Designing a nanobody against a DUF4252 domain-containing protein

The target is a DUF4252 domain-containing protein from Bacteroidaceae: MKKFIRTLLCCLLLLFSTGMYAQKGLQIASVFQKYGNQKGATYVELSKMLSKNWDITHYQSLKLAKAEKALPEIYRCLEADREHAKKIKEVVTDGQIQSGYYQLPPLQNKTNRFILFRLGKKGEATLIYIEGEIDSDDLVTLIFSKD

The starting nanobody, numbered sequentially along its chain, is: QVQLQESGGGLVQAGGSLRLSCAASGSIDDNDIMGWYRQAPGKEREFVAGIRRDGNTYYADSVKGRFTISRDNAKNTVYLQMNSLKPEDTAVYYCAVIFYIPFLLVFRSSRAAAYWGQGTQVTVSS

The predicted pose of the binder on its target:
């Protein structure tokens, strides 16, 4: 009885821990972690980027000068993370995403979340993750200068 | 509260030069850009040039190679040296404190500016 209960509790804790990591994590988090410290990579992480008009509470970006080796992994992670995302803008050439802007489901506190991806002309790649009160229309205006 | 004061505008013949100054009072976030937008009659405000506290600079394609932005951090002042001026450079030039997001060119939108100066007229005669 006690041994069975302890075994069942350990299995429940493992399942709960796995569920917490899956709910918290995006697949692109592994891209930032794996490639962020490599040569030819520029990784930026900022906790707050506040202005009079906008509030970005978390920012992560990775720029790879030569992205060729990382692209298969980046695309796998991006495909998984964008499954339930709103596609704000996407450019696809020959079946491959050249750039993408995705709004993810918000956090429980209603914080907005975004992923941005862009391939450069010289084989670089830029992957960006944004959390904040900034909404999609404002971010589109800031990035794409709709006018 | 940030207040911005421009100076140095005026009338100049094509090919001439002007130097704009913008002094800021108040506290500016280290991450923000100081710089200029301009607005010609009947047009929208457009980004001209910006500079971060660390010295990194940004220019609109239309002014690159002709305009030089610089910054005196001790005086909290930015300068725009405008050379080889053309009639199409005629505009009101507005100093701004501009939101910066790494790897995104958000300053190309005037919505990125948090604070504005009153503007200074630059007129380039043909």
């Amino acid at each position: 009885m006690k041994k069975f209960i302890r075994t069942l509790l350990c299995c429940l804790l493992l399942l709960f821990s796995t569920g917490m990591y899956a709910q918290k994590g995006l697949q692109i988090a592994s891209v930032f972690q794996k490639y962020g410290n490599q040569k030819g990579a520029t990784y930026v992480e900022l906790s707050k980027m506040l202005s009079k008009n906008w509030d970005i509470t978390h920012y992560q970006s990775l720029k790879l000068a030569k992205a060729e080796k990382a692209l298969p992994e980046i695309y796998r992670c991006l495909e998984a993370d964008r499954e339930h995302a709103k596609k704000i803008k996407e450019v696809v050439t020959d079946g491959q995403i050249q750039s993408g802007y995705y709004q993810l489901p918000p956090l429980q506190n209603k914080t907005n979340r975004f992923i941005l991806f862009r391939l450069g002309k010289k084989g670089e790649a830029t992957l960006i993750y944004i959390e904040g009160e900034i909404d999609s229309d404002d971010l589109v205006t800031l990035i794409f200068s709709k006018d | 509260q940030v207040q911005l004061q421009e100076s140095g505008g005026g009338l100049v013949q094509a090919g001439g030069s002007l130097r704009l100054s913008c002094a800021a009072s108040g506290s500016i976030d280290d991450n923000d850009i100081m710089g200029w937008y301009r607005q010609a009659p009947g047009k929208e405000r457009e980004f001209v040039a910006g500079i971060r506290r660390d010295g990194n600079t940004y220019y609109a394609d239309s002014v690159k190679g002709r305009f030089t932005i610089s910054r005196d951090n001790a005086k909290n002042t930015v300068y725009l040296q405008m050379n080889s001026l053309k009639p199409e450079d005629t505009a009101v030039y507005y100093c701004a404190v501009i939101f910066y997001i790494p790897f995104l060119l958000v300053f190309r939108s005037s919505r990125a500016a948090a604070y504005w100066g009153q503007g200074t007229q630059v007129t380039v005669s043909s």

All structures and binding changes described here are computed predictions, not experimental observations.

What happens when the binder's CDR3 receives I101→G, V106→L and A112→I? The modelled interaction gets much weaker. Originally, I101 lies against target M49, I56 and Y59, V106 rests on target L142, and A112 grazes target W54 and L142. The variant cannot be placed reliably. Glycine may cost both hydrophobic contact and loop stiffness, but its effect is not isolated.

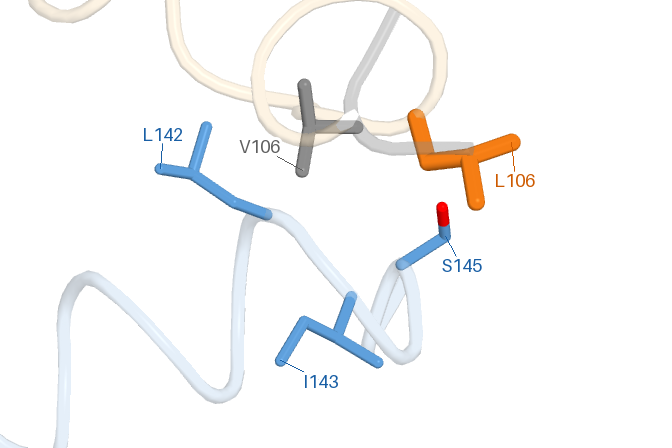
V106→L is overlaid on the earlier pose near target L142, I143 and S145, with the old side chain gray, the new one orange and target residues blue. These views use one predicted model apiece and draw its polar contacts as dashes; the description keeps to bonds found in a majority of the models.

How does the starting design respond to V106→I, A114→V and Y115→W in CDR3? These mutations are predicted to be tolerated, with about the same binding, and are not kept. I106 still meets target L142, and W115 still meets target K52. Position 114 trades a faint contact with target K52 for contacts with S51 and N53, to no evident net benefit.

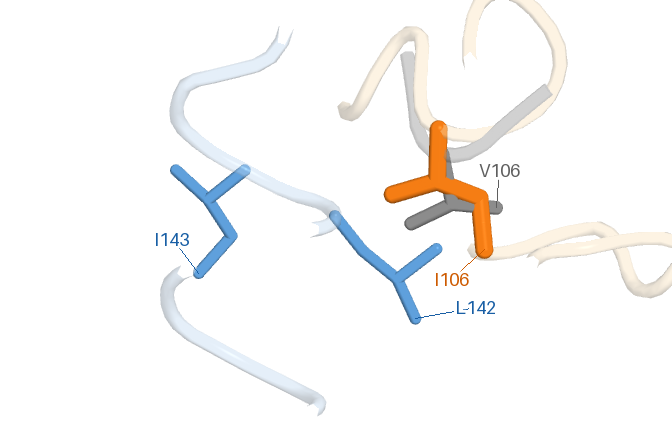
V106→I appears beside target L142 and I143.

What about Y100→A, L104→Y and L105→V, midway along CDR3? This step is expected to hurt badly. Binder Y100 and L105 only skim the target, whereas L104 nestles against target I128 and I143. No dependable structure emerges, but a larger side chain with a polar tip may suit that aliphatic patch poorly.

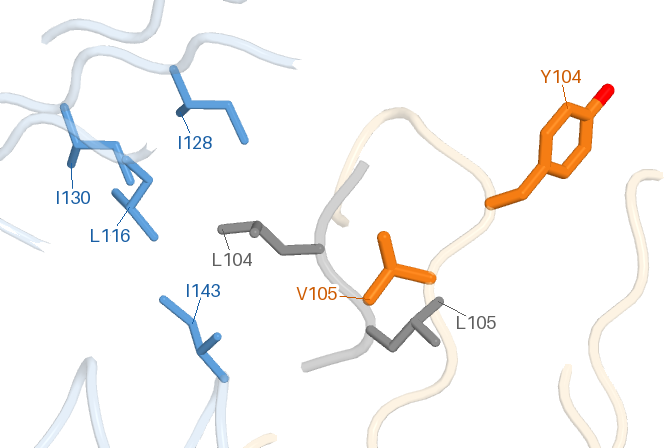
L104→Y and L105→V are overlaid on the earlier pose near target L116, I128, I130 and I143.

What follows from D32→Y in CDR1, with F99→V and I101→L in CDR3? The modelled interaction gets stronger, making this the best design so far. D32 has no lasting contact, but Y32 lies against target M49 and hydrogen-bonds to the backbone of target L50. Binder N31 now reaches M49 too. Meanwhile, V99 keeps target M49 and W54 but gives up S51 and I56, and L101 keeps only target Y59. Recruiting CDR1 plausibly outweighs those losses, though the mutations are tested only together. All three carry forward.

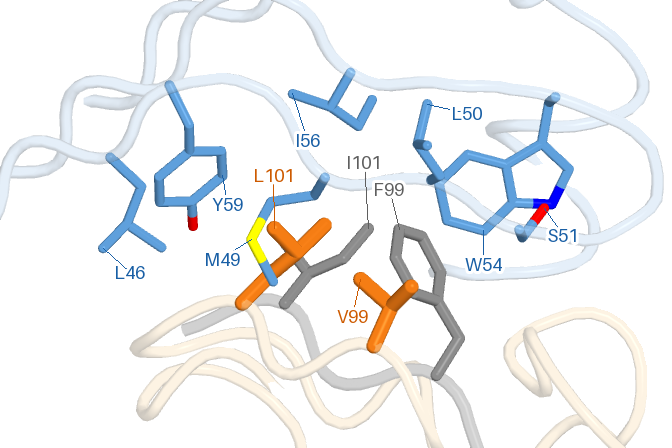
F99→V and I101→L are shown among target M49, S51, W54, I56 and Y59.

On this new background, what do I33→V in CDR1 and V106→G and S109→L in CDR3 do? They are predicted to be very damaging. Binder I33 has no steady partner, but V106 and S109 both lean on target L142. The variant's placement is uncertain, though removing the valine side chain may leave that leucine less well covered.

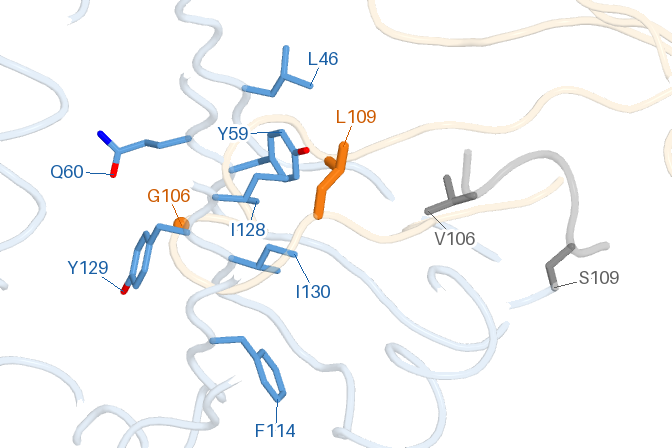
S109→L and V106→G are overlaid on the earlier pose, with target L46, Y59, I128 and I130 in view.

Suppose CDR3 takes P102→L, L104→F and V106→F: what then? The modelled interaction weakens sharply, and no binding arrangement is trustworthy. Beforehand, P102 touches target V44 and Y59, with a backbone hydrogen bond to Y59. L104 meets target Y59, I128 and I143, and V106 meets target L142. All three replacements are hydrophobic but bulkier, so crowding or the loss of proline's rigidity could be responsible.

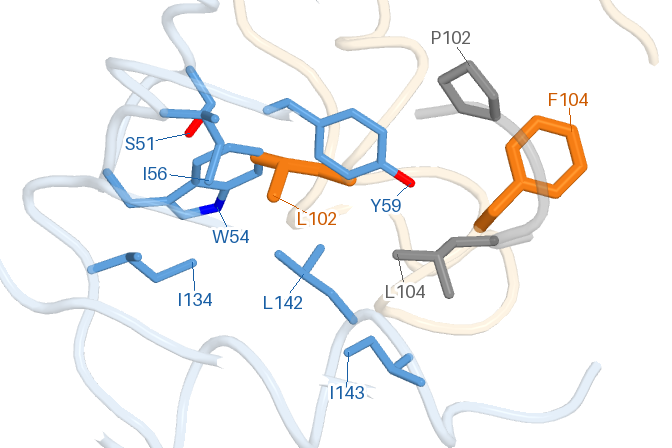
L104→F and P102→L are overlaid on the earlier pose near target W54, Y59, L142 and I143.

How do V99→G, P102→A and R111→K in CDR3 fare? They are expected to hurt greatly. The first two trim side chains that cover target M49, W54, V44 and Y59. Binder R111 forms a salt bridge with target D138, makes a backbone hydrogen bond to W54 and touches T141. Lysine keeps the charge but has a shorter reach; without a reliable structure, the fate of that bridge is unknown.

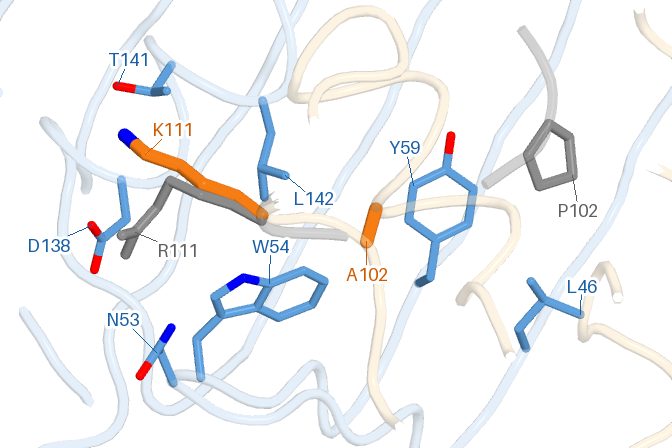
R111→K and P102→A are overlaid on the earlier pose near target W54, Y59, D138 and T141.

What is the effect of P102→E, F103→Y and L105→M in CDR3? The modelled interaction becomes far weaker, and the binder shifts. E102 gains a salt bridge with target K63, and M105 a backbone hydrogen bond with target L142. However, the ring at 103 leaves target T42, S61 and K63 for R118 and I128, keeping T126. Binder N31 loses target M49, Y32 its bond to target L50, and L104 its contact with target I128. The new polar bonds apparently cannot repay this disruption.

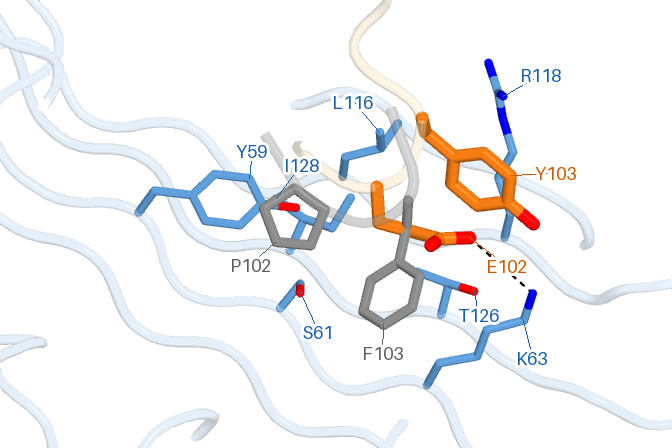
F103→Y and P102→E appear with target Y59, K63, R118, T126 and I128.

Where do L101→E, R108→F and R111→V in CDR3 lead? The combination is predicted to be severely damaging, and the complex is left ill defined. Binder R108 only brushes target S145 and D147. The likelier costs are putting a charge where L101 meets target Y59 and removing the R111 salt bridge to target D138.

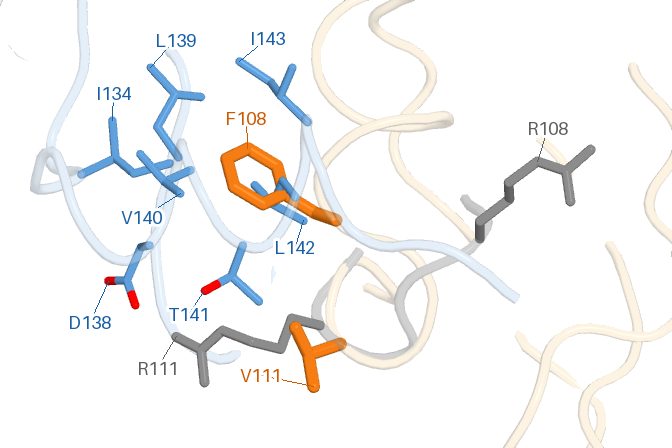
R111→V and R108→F are overlaid on the earlier pose near target D138, T141, L142 and I143.

What if CDR3 carries L105→I, A112→L and A114→H? This step is expected to hurt considerably. The original residues make only glancing contacts: L105 with target L142, A112 with target S51, W54 and L142, and A114 with target L50, S51 and K52. The variant has no credible placement, and these light contacts do not explain so large a loss.

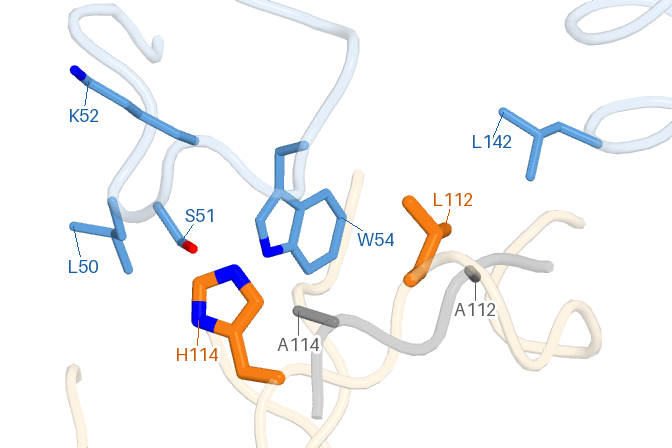
A114→H and A112→L are shown with target L50, S51, K52, W54 and L142.

How does Y32→I in CDR1 combine with R108→Q and A114→W in CDR3? The modelled interaction gets much weaker. W114 reaches target M49, but neither I32 nor Q108 holds a steady contact. Binder N31 also loses target M49, and L104 loses target Y59. Isoleucine lacks tyrosine's ring and hydroxyl, so the release of CDR1 is a likely contributor.

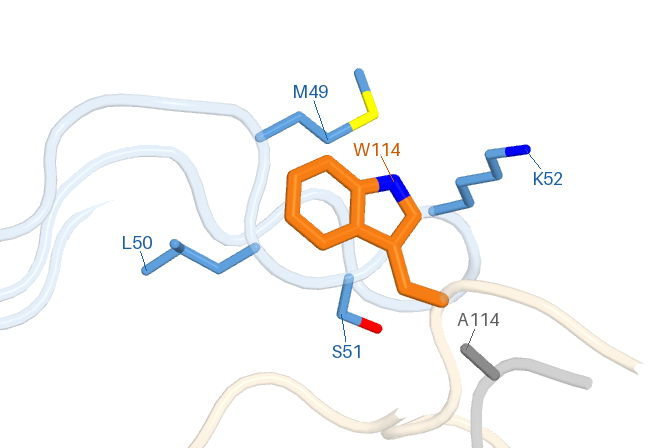
A114→W appears beside target M49, L50, S51 and K52.

What comes of L101→A, F103→W and A114→N in CDR3? Together they are predicted to be highly damaging, with no reliable structure to inspect. Binder F103 normally sits among target T42, S61, K63 and T126, where tryptophan may be too large. Alanine at 101 would also offer target Y59 less surface than leucine does.

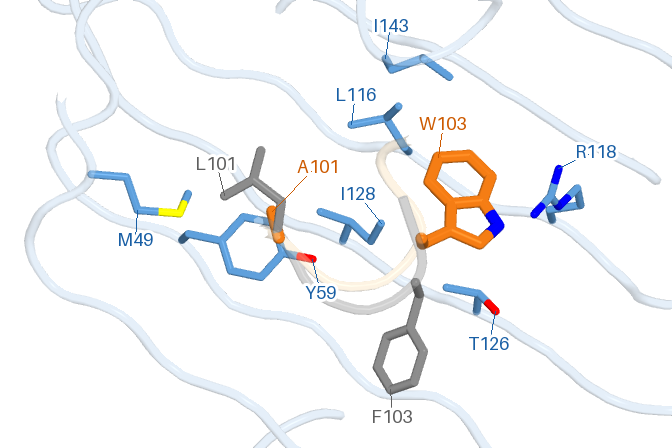
F103→W and L101→A are shown with target M49, Y59, R118, T126 and I128.

What do N56→S in CDR2 and R108→M and A114→L in CDR3 bring? They are expected to help, and all three join the best design so far. Where alanine merely grazes the target's loop, L114 settles against its L50 and S51. Binder L105 gains target I143, while L104 loses target Y59. Neither S56 nor M108 has a steady partner, so leucine's added nonpolar surface is the most direct explanation, although indirect effects remain possible.

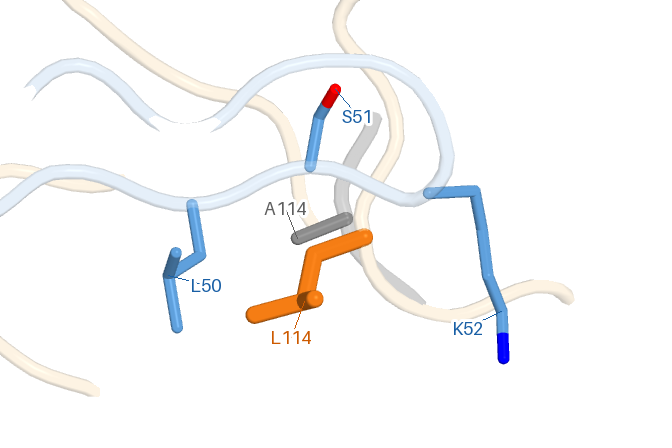
A114→L appears beside target L50, S51 and K52.

From there, what happens with Y32→Q in CDR1 and V106→G and M108→R in CDR3? The modelled interaction weakens greatly. Q32 loses tyrosine's hold on target M49 and L50, and binder N31 also leaves M49. G106 makes a backbone hydrogen bond with target L142 but lacks the side chain that covered W54 and L142. R108 touches target S145, F103 loses its backbone bond to that serine, and L104 trades target F144 for I143. The lost hydrophobic cover seems to outweigh the gains.

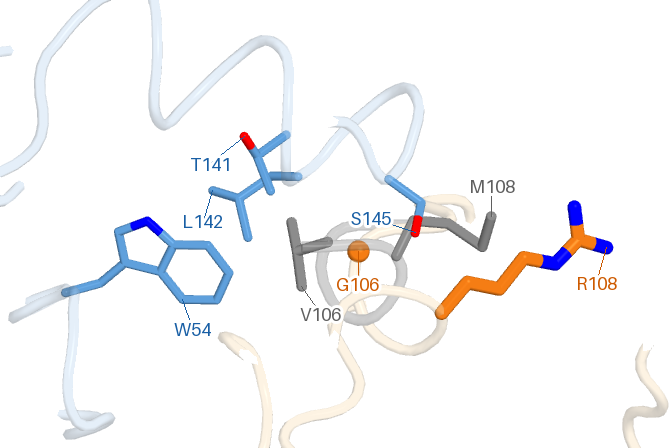
V106→G and M108→R are shown with target W54, T141, L142 and S145.

How does the binder take N31→F and Y32→W in CDR1, plus R111→Y in CDR3? The set is predicted to be very damaging, and the binder moves. F31 keeps target L46 but not M49, and W32 has no lasting contact, suggesting that an aromatic ring alone is not enough there. Y111 rests on target T141 and L142, giving up arginine's salt bridge to D138 and backbone bond to S51. Binder F103 also loses its bond to target S145.

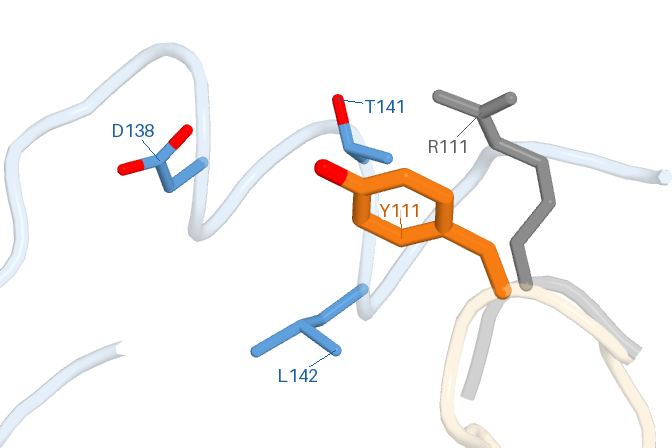
R111→Y is shown near target D138, T141 and L142, with the old binder laid onto the new pose.

What results from Y32→W in CDR1 with A113→E and L114→I in CDR3? This step is expected to hurt badly, and the variant's position is uncertain. Tryptophan lacks the hydroxyl with which Y32 probably bonds to target L50. Binder A113 pairs backbone to backbone with target K52, and L114 lies on target L50 and S51, so added charge or different branching might disturb that close fit.

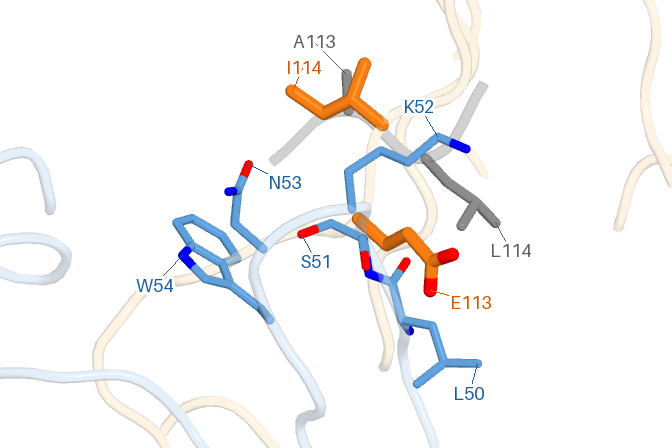
A113→E and L114→I are overlaid on the earlier pose near target L50, S51, K52, N53 and W54.

The best design overall carries D32→Y, N56→S, F99→V, I101→L, R108→M and A114→L. It is predicted to bind far better than the start, through a confidently modelled interface.

Its sequence is: QVQLQESGGGLVQAGGSLRLSCAASGSIDDNYIMGWYRQAPGKEREFVAGIRRDGSTYYADSVKGRFTISRDNAKNTVYLQMNSLKPEDTAVYYCAVIVYLPFLLVFMSSRAALYWGQGTQVTVSS

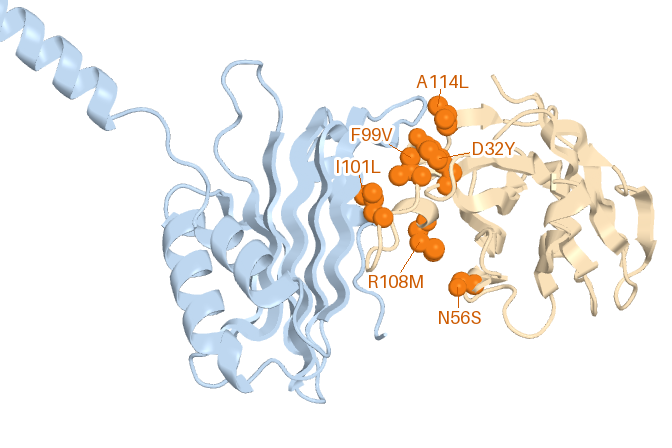
The final complex shows the target in pale blue and the binder in pale orange, with side chains that differ from the start as orange spheres.

For this target, the predictions favor a hydrophobic CDR3 with closely matched side chains. Binder V99 and L101 cover target M49, I56 and Y59, P102 meets target V44 and Y59, and F103 fits among target T42, S61, K63 and T126. Aliphatic L104, L105 and V106 cover target W54, I128 and L142 through F144. Backbone hydrogen bonds from binder 103, 105 and 113 fasten the loop to target S145, I143 and K52.

Around that core, they favor arginine at 111 for target D138, tyrosine at 32 for target M49 and the L50 backbone, and leucine at 114 for target L50 and S51. They disfavor glycine in the hydrophobic stretch, bulkier rings at 103, 104 or 106, glutamate at 101 or 102, and replacing binder Y32, P102 or R111. Because every step combines mutations, each of these preferences remains an inference.